The target is the ribonuclease P protein component from Bacteroidota: MRTTFKAYERLKREQHIDTLFRTGKAFSFSPVRFLYIVVPRADAADAPVMAGFSVPKKKFRKSVHRHRITRLLREAWRLHKHRIYTTLPPDKQIHLFIIYNSTEMPDYKTIEDAVVKGIDFLGMRDKE

The starting nanobody, numbered sequentially along its chain: EVQLVESGGGLVQAGGSLRLSCVASGITGNLDAMAWYRQPPGNERDWVATILDDITRYADSVKGRFTVSRDNAKNTLYLQMNSLEPEDTATYYCWDMLREIWGQGTLVTVSS

Modelled complex:
């Protein structure tokens, strides 16, 4: 399966991030924390999920380590996001922030397992 | 059963400071995803600040004046409020985002 992660799928706007921290719901599958909100999707051409990633500077002061963890998170998301894209109702959109919350450098398998669990959890909560 | 109890509210003059505490009891684990809200008299509950892991975010009206923090050894969330204004008068609540529980609230009154 060929997968991409394009600009319109990225959560970048500060006002959307602030709204997410103001009203969002949180859950975790260690070592990853998820913060999300479900919003209306005004146009079918809009992305089903807008996703952002964070690695705390306090836990990883070297930028090369933060960039590596961010790449692992983004790759896991890119490869598995179809699991929620195909089940999300066409009139709904998810704004999602994916946060690494451990002091240990992860391997990809650890990140992938957590991201897949998070995606599947979102699918169950959305079917309400 | 987990409970959140706020304290530290009271009457303070404009320009003053207060530190609110929110003590969690009956928990297993940390206060990793917490927020402060406030409800001014006769108004809806407004967001003040969130602390999620190492990330803090603040409402524009309190940026630079308020600081959220926590002490996991004491199971306590804090809100340091400086340069208080009469518009900060409200009942302040803590919210545990992961456990989805509210505290009972503590009243802050700022006089001019």
């Amino acid at each position: 399966m060929r997968t991409t992660f394009k600009a319109y799928e990225r959560l970048k706007r500060e006002q959307h991030i602030d709204t997410l921290f103001r009203t969002g719901k949180a859950f975790s599958f260690s070592p990853v924390r998820f913060l999300y909100i479900v919003v209306p999707r005004a146009d079918a051409a809009d992305a089903p999920v807008m996703a952002g990633f964070s690695v705390p500077k306090k836990k990883f002061r070297k930028s090369v380590h933060r960039h590596r963890i961010t790449r692992l998170l983004r790759e896991a998301w890119r490869l598995h996001k179809h699991r929620i894209y195909t089940t999300l109702p066409p009139d709904k959109q998810i704004h999602l922030f994916i946060i690494y919350n451990s002091t240990e450098m992860p391997d990809y398998k650890t990140i992938e397992d957590a991201v897949v669990k998070g995606i599947d959890f979102l699918g169950m909560r959305d079917k309400e | 059963e987990v409970q959140l109890v706020e304290s530290g509210g009271g009457l303070v003059q404009a320009g003053g400071s207060l530190r609110l505490s929110c003590v969690a009891s009956g928990i297993t684990g940390n206060l990793d995803a917490m927020a402060w809200y406030r409800q001014p008299p006769g108004n809806e509950r407004d967001w003040v600040a969130t602390i999620l892991d190492d990330i803090t975010r603040y409402a524009d009206s309190v940026k630079g004046r308020f600081t959220v923090s926590r002490d996991n050894a004491k199971n306590t969330l804090y809100l340091q409020m400086n340069s208080l204004e009469p518009e900060d008068t409200a009942t302040y609540y803590c919210w545990d985002m992961l456990r989805e529980i509210w505290g009972q609230g503590t009243l802050v009154t700022v006089s001019s």

Every structure and binding effect described here is a computational prediction, not a measurement.

## Step 1: T50V + R57H + M97L

In the binder's CDR2, T50 hydrogen-bonded to the backbone of target F21, while R57 lay against F21 and formed salt bridges with target E14 and D18. In CDR3, M97 touched target A26. The substitutions greatly loosened the predicted grip. No reliable pose emerged; lost polar bonds were a plausible cause, but no single substitution could be blamed.

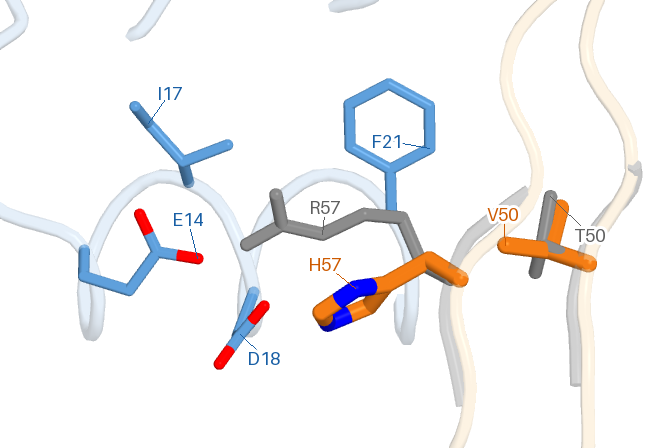
R57H and T50V overlaid on the earlier pose near target E14, D18 and F21, with old side chains gray, new ones orange and target residues blue. In every panel, a dashed line is a polar contact in that particular model; the text counts only contacts that most of the models share.

## Step 2: D53Q + D54W + M97Y

In CDR2, D53 formed a salt bridge with target R33 and D54 rested against target P56 and K58, while M97 met target A26. The trio made for a far worse predicted binder, with no trustworthy pose. Lost charge or added bulk could have been responsible.

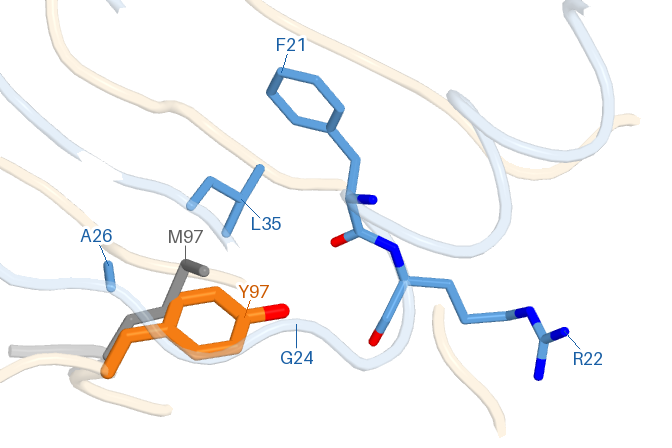
M97Y overlaid on the earlier pose near target F21, G24 and A26.

## Step 3: D53E

This step changed only the aspartate paired with target R33. The sequence containing D53E was predicted to bind far more loosely and could not be placed with confidence. Glutamate keeps the charge but is one carbon longer, suggesting that reach mattered here.

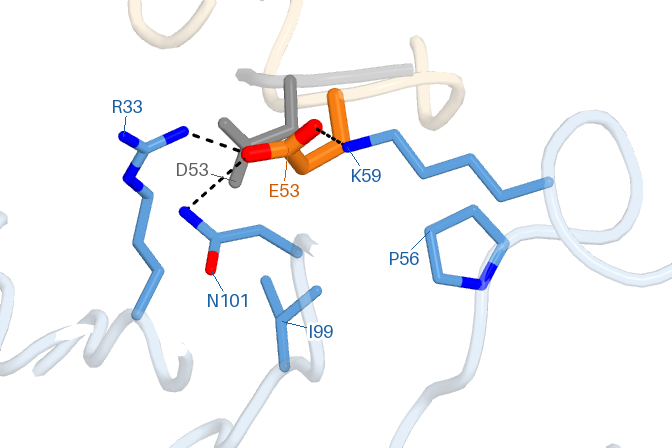
D53E with target R33, I99 and N101.

## Step 4: L98Y

L98, in CDR3, lay against A26 and F27 on a target strand. Tyrosine weakened the modelled grip sharply and left the pose uncertain. Its large ring may have been too much to fit beside the strand.

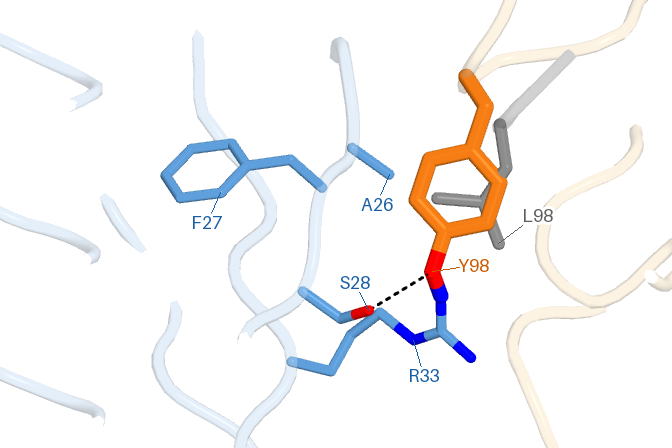
L98Y with target A26, F27 and S28.

## Step 5: T50V

T50, hydrogen-bonded to the backbone of target F21, was now changed alone. This made for a much worse predicted binder, without a dependable pose. Valine has nearly threonine's shape but a methyl in place of its hydroxyl, so the hydrogen bond was probably important.

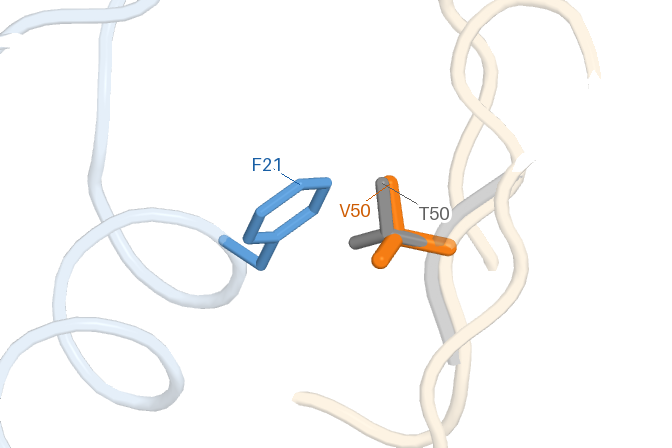
T50V overlaid on the earlier pose beside target F21.

## Step 6: D53L

Leucine replaced the aspartate that bridged to target R33. The sequence was expected to bind much more loosely, and no convincing pose was found. Together with D53E, this suggested that the site favored a side chain both short and acidic.

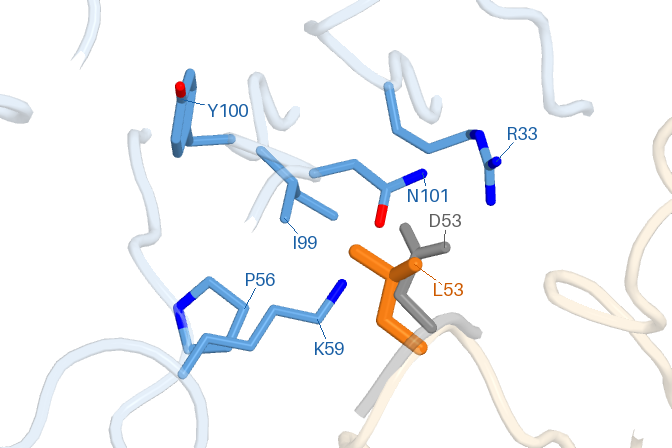
D53L with target R33, I99 and N101.

## Step 7: D32K + D53N + I55L

D32, in CDR1, and D53 both formed salt bridges with target R33, while I55, in CDR2, touched target F21 and I99. The predicted grip became far looser, with no settled pose. Removing both acids and adding a lysine near R33 probably hurt, though the substitutions were not separated.

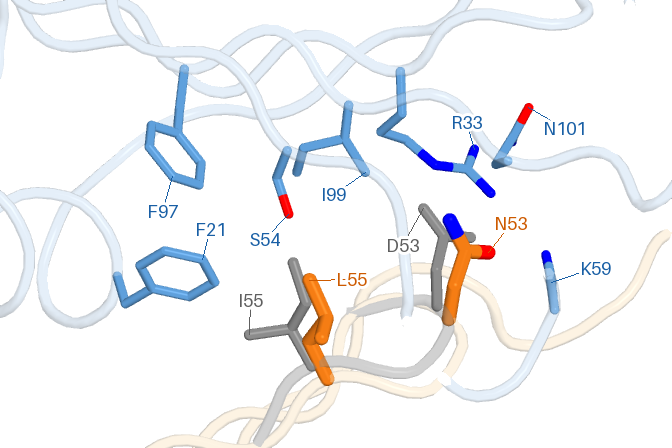
I55L and D53N overlaid on the earlier pose near target F21, R33 and I99.

## Step 8: D32F + L52F + D54P

D32 paired with target R33, L52 in CDR2 touched target F21, R33 and L35, and D54 met target P56 and K58. These substitutions made for a far better predicted binder, which replaced the starting design as the running best.

F32 gave up the salt bridge and lay against target S28 and R33. F52 kept leucine's partners and added target A26, F34 and I99, while P54 touched target P56. Elsewhere, D53 gained a backbone hydrogen bond to target R33, M97 shifted its packing from target A26 to G24, and the binder's framework R70 came near the like-charged R33.

Fuller coverage of a largely hydrophobic surface probably helped, and proline may have stiffened CDR2, but the credit belonged to the set.

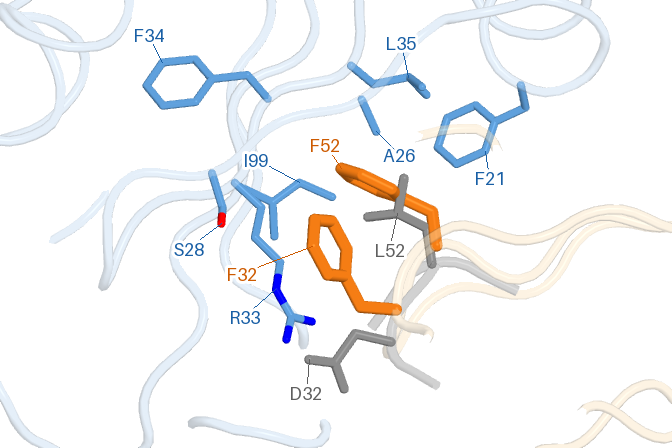
L52F and D32F with target F21, S28, R33, L35 and I99.

## Step 9: M97Y

In the new running best, M97 sat against target G24 and made a backbone-to-backbone hydrogen bond with target A26. With tyrosine, binding was predicted to be far looser and the pose was unreliable. A rigid ring may not have fitted where flexible methionine let the backbones meet.

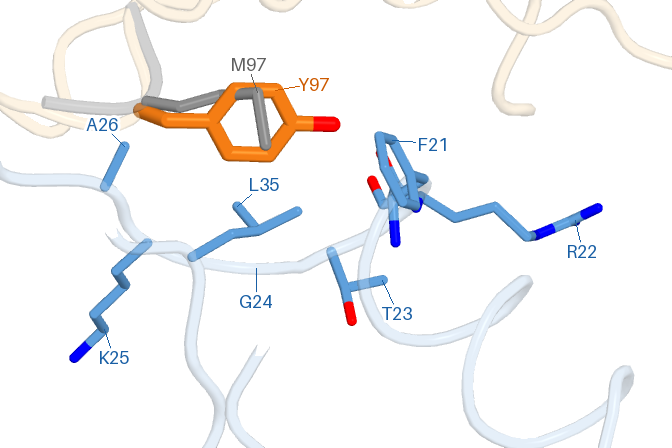
M97Y overlaid on the earlier pose near target G24, K25 and A26.

## Step 10: F32Y

F32 rested against target S28 and R33. Adding a hydroxyl loosened the computed grip. Y32 stayed against R33 and hydrogen-bonded to S28, and binder R70 no longer sat close to R33. These seemingly favorable changes did not explain the decline.

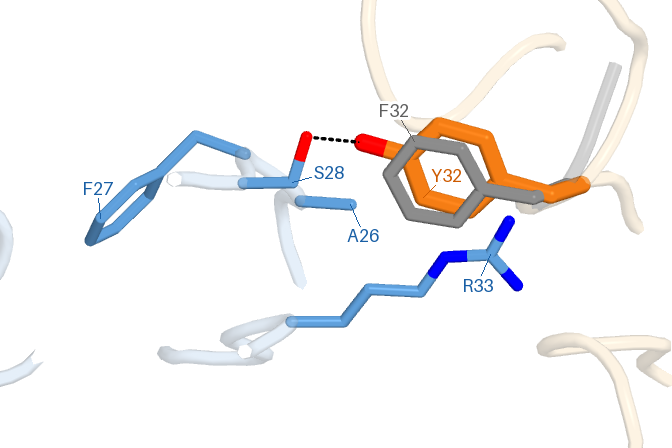
F32Y with target S28 and R33.

## Step 11: R57Y

R57 now formed a salt bridge with target E14 and touched target F21. Tyrosine made for an essentially unchanged predicted binder and was not carried forward. Y57 lay against target D18 and F21, so its packing may have offset the lost salt bridge.

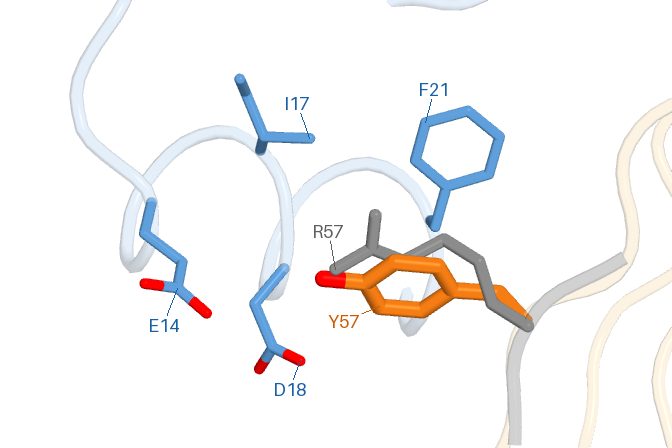
R57Y with target E14, D18 and F21.

## Step 12: N30D + D53N + I55V

N30, in CDR1, only grazed target R33, which D53 held through a salt bridge and a backbone hydrogen bond. I55 touched target F21 and I99. The new sequence was predicted to bind more loosely.

D30 gained a salt bridge to R33, N53 kept only the backbone bond, and V55 kept F21 but lost I99. The relocated charge apparently did not make up for the combined losses.

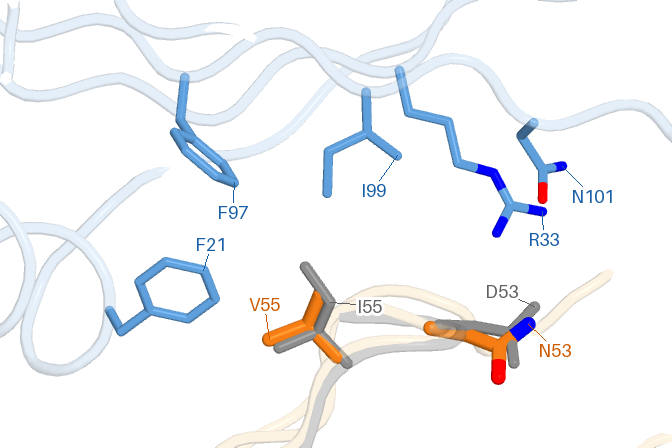
I55V and D53N with target F21, R33 and I99.

## Step 13: N30S

Serine replaced the asparagine that brushed target R33. The predicted grip stayed about as it was, and the running best kept N30. S30 made similarly faint contact, suggesting that neither side chain contributed much.

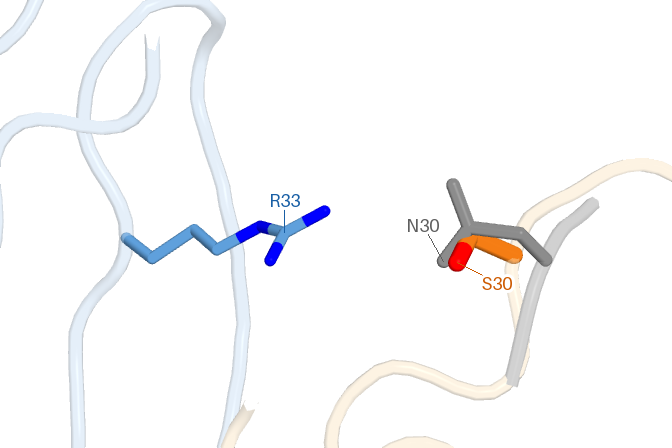
N30S beside target R33.

## Step 14: A33F + F52L + P54D

The binder's A33, in CDR1, scarcely reached target A26. F52 covered the target patch around F21 and L35, and P54 met target P56. The combination made for a far worse predicted binder with no credible pose. It reversed two substitutions from step 8 while adding bulk at position 33, and either could have contributed.

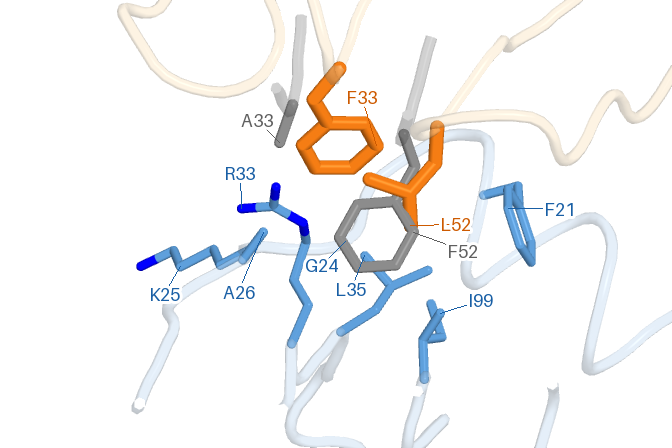
F52L and A33F with target F21, A26, R33 and L35.

## Step 15: E100G

E100, in CDR3, lay along target K25 and formed salt bridges with it and target R125. The glycine variant was expected to bind far more loosely, and its placement was uncertain. Losing those charge pairs was the likely reason, perhaps along with a floppier loop.

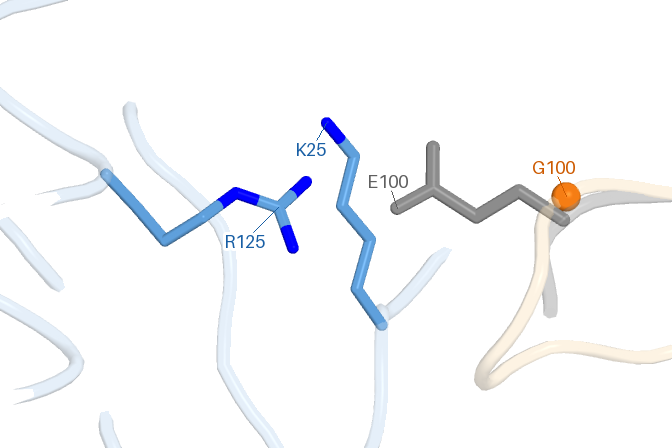
E100G overlaid on the earlier pose near target K25 and R125.

## Step 16: F52V + D53F + R57N

F52 covered the target's hydrophobic patch, D53 held target R33, and R57 met target E14 and F21. Replacing them greatly loosened the modelled grip and left no well-defined pose. Shrinking position 52 while removing both charges probably cost packing and salt bridges together.

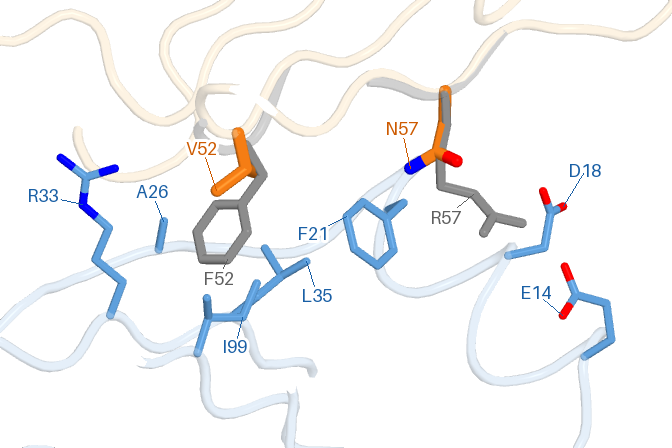
F52V and R57N overlaid on the earlier pose near target E14, F21 and L35.

## Step 17: L98V

L98 touched target A26 and F27. Valine made for a better predicted binder and became the running best. V98 touched only A26, while binder P54 gained contact with target K58. The contacts did not clearly explain the gain, but this result and L98Y both fitted a preference for a compact side chain.

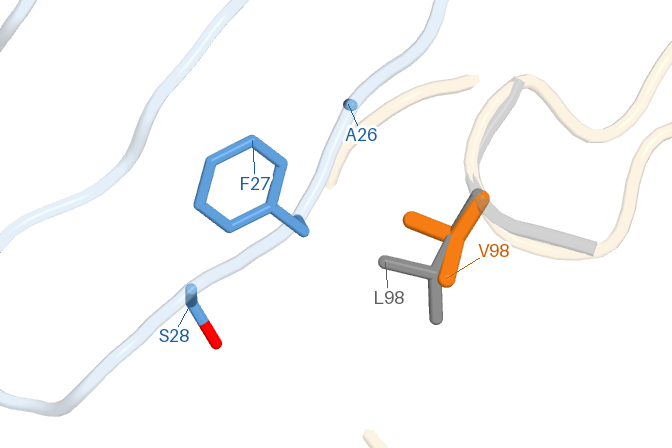
L98V with target A26, F27 and S28.

## What the target wants

The best design overall carried D32F + L52F + D54P + L98V. It had a confidently modelled interface and was predicted to bind far better than the start.

Its sequence: EVQLVESGGGLVQAGGSLRLSCVASGITGNLFAMAWYRQPPGNERDWVATIFDPITRYADSVKGRFTVSRDNAKNTLYLQMNSLEPEDTATYYCWDMVREIWGQGTLVTVSS

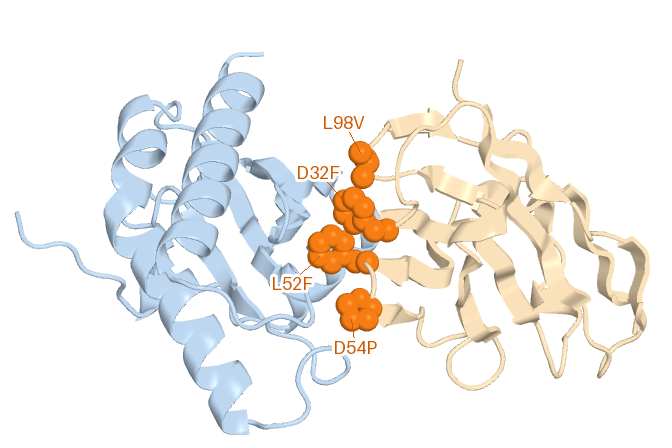
The final complex, with the target pale blue, the binder pale orange and side chains that differ from the start as orange spheres.

The predictions favored hydrophobic cover over target F21, L35 and I99 and along target A26 to S28, supplied by binder F52 and F32. These arrived together with P54, which ended against target P56 and K58. Binder I55 added packing on target F21, and framework Y37 and W47 met target R22, though neither framework residue was varied.

Around that core, the predictions favored specific polar partners: a hydroxyl at binder position 50 for the backbone of target F21, a short acid at 53 for target R33, and glutamate at 100 for target K25 and R125. Binder position 57 accepted arginine or tyrosine, and 30 accepted asparagine or serine. Beside target G24 and A26, flexible M97 and compact V98 fared best.

The changes to avoid, by these predictions, were tyrosine at binder positions 32, 97 or 98, lengthening or neutralizing D53, and stripping the polar groups from T50 or E100.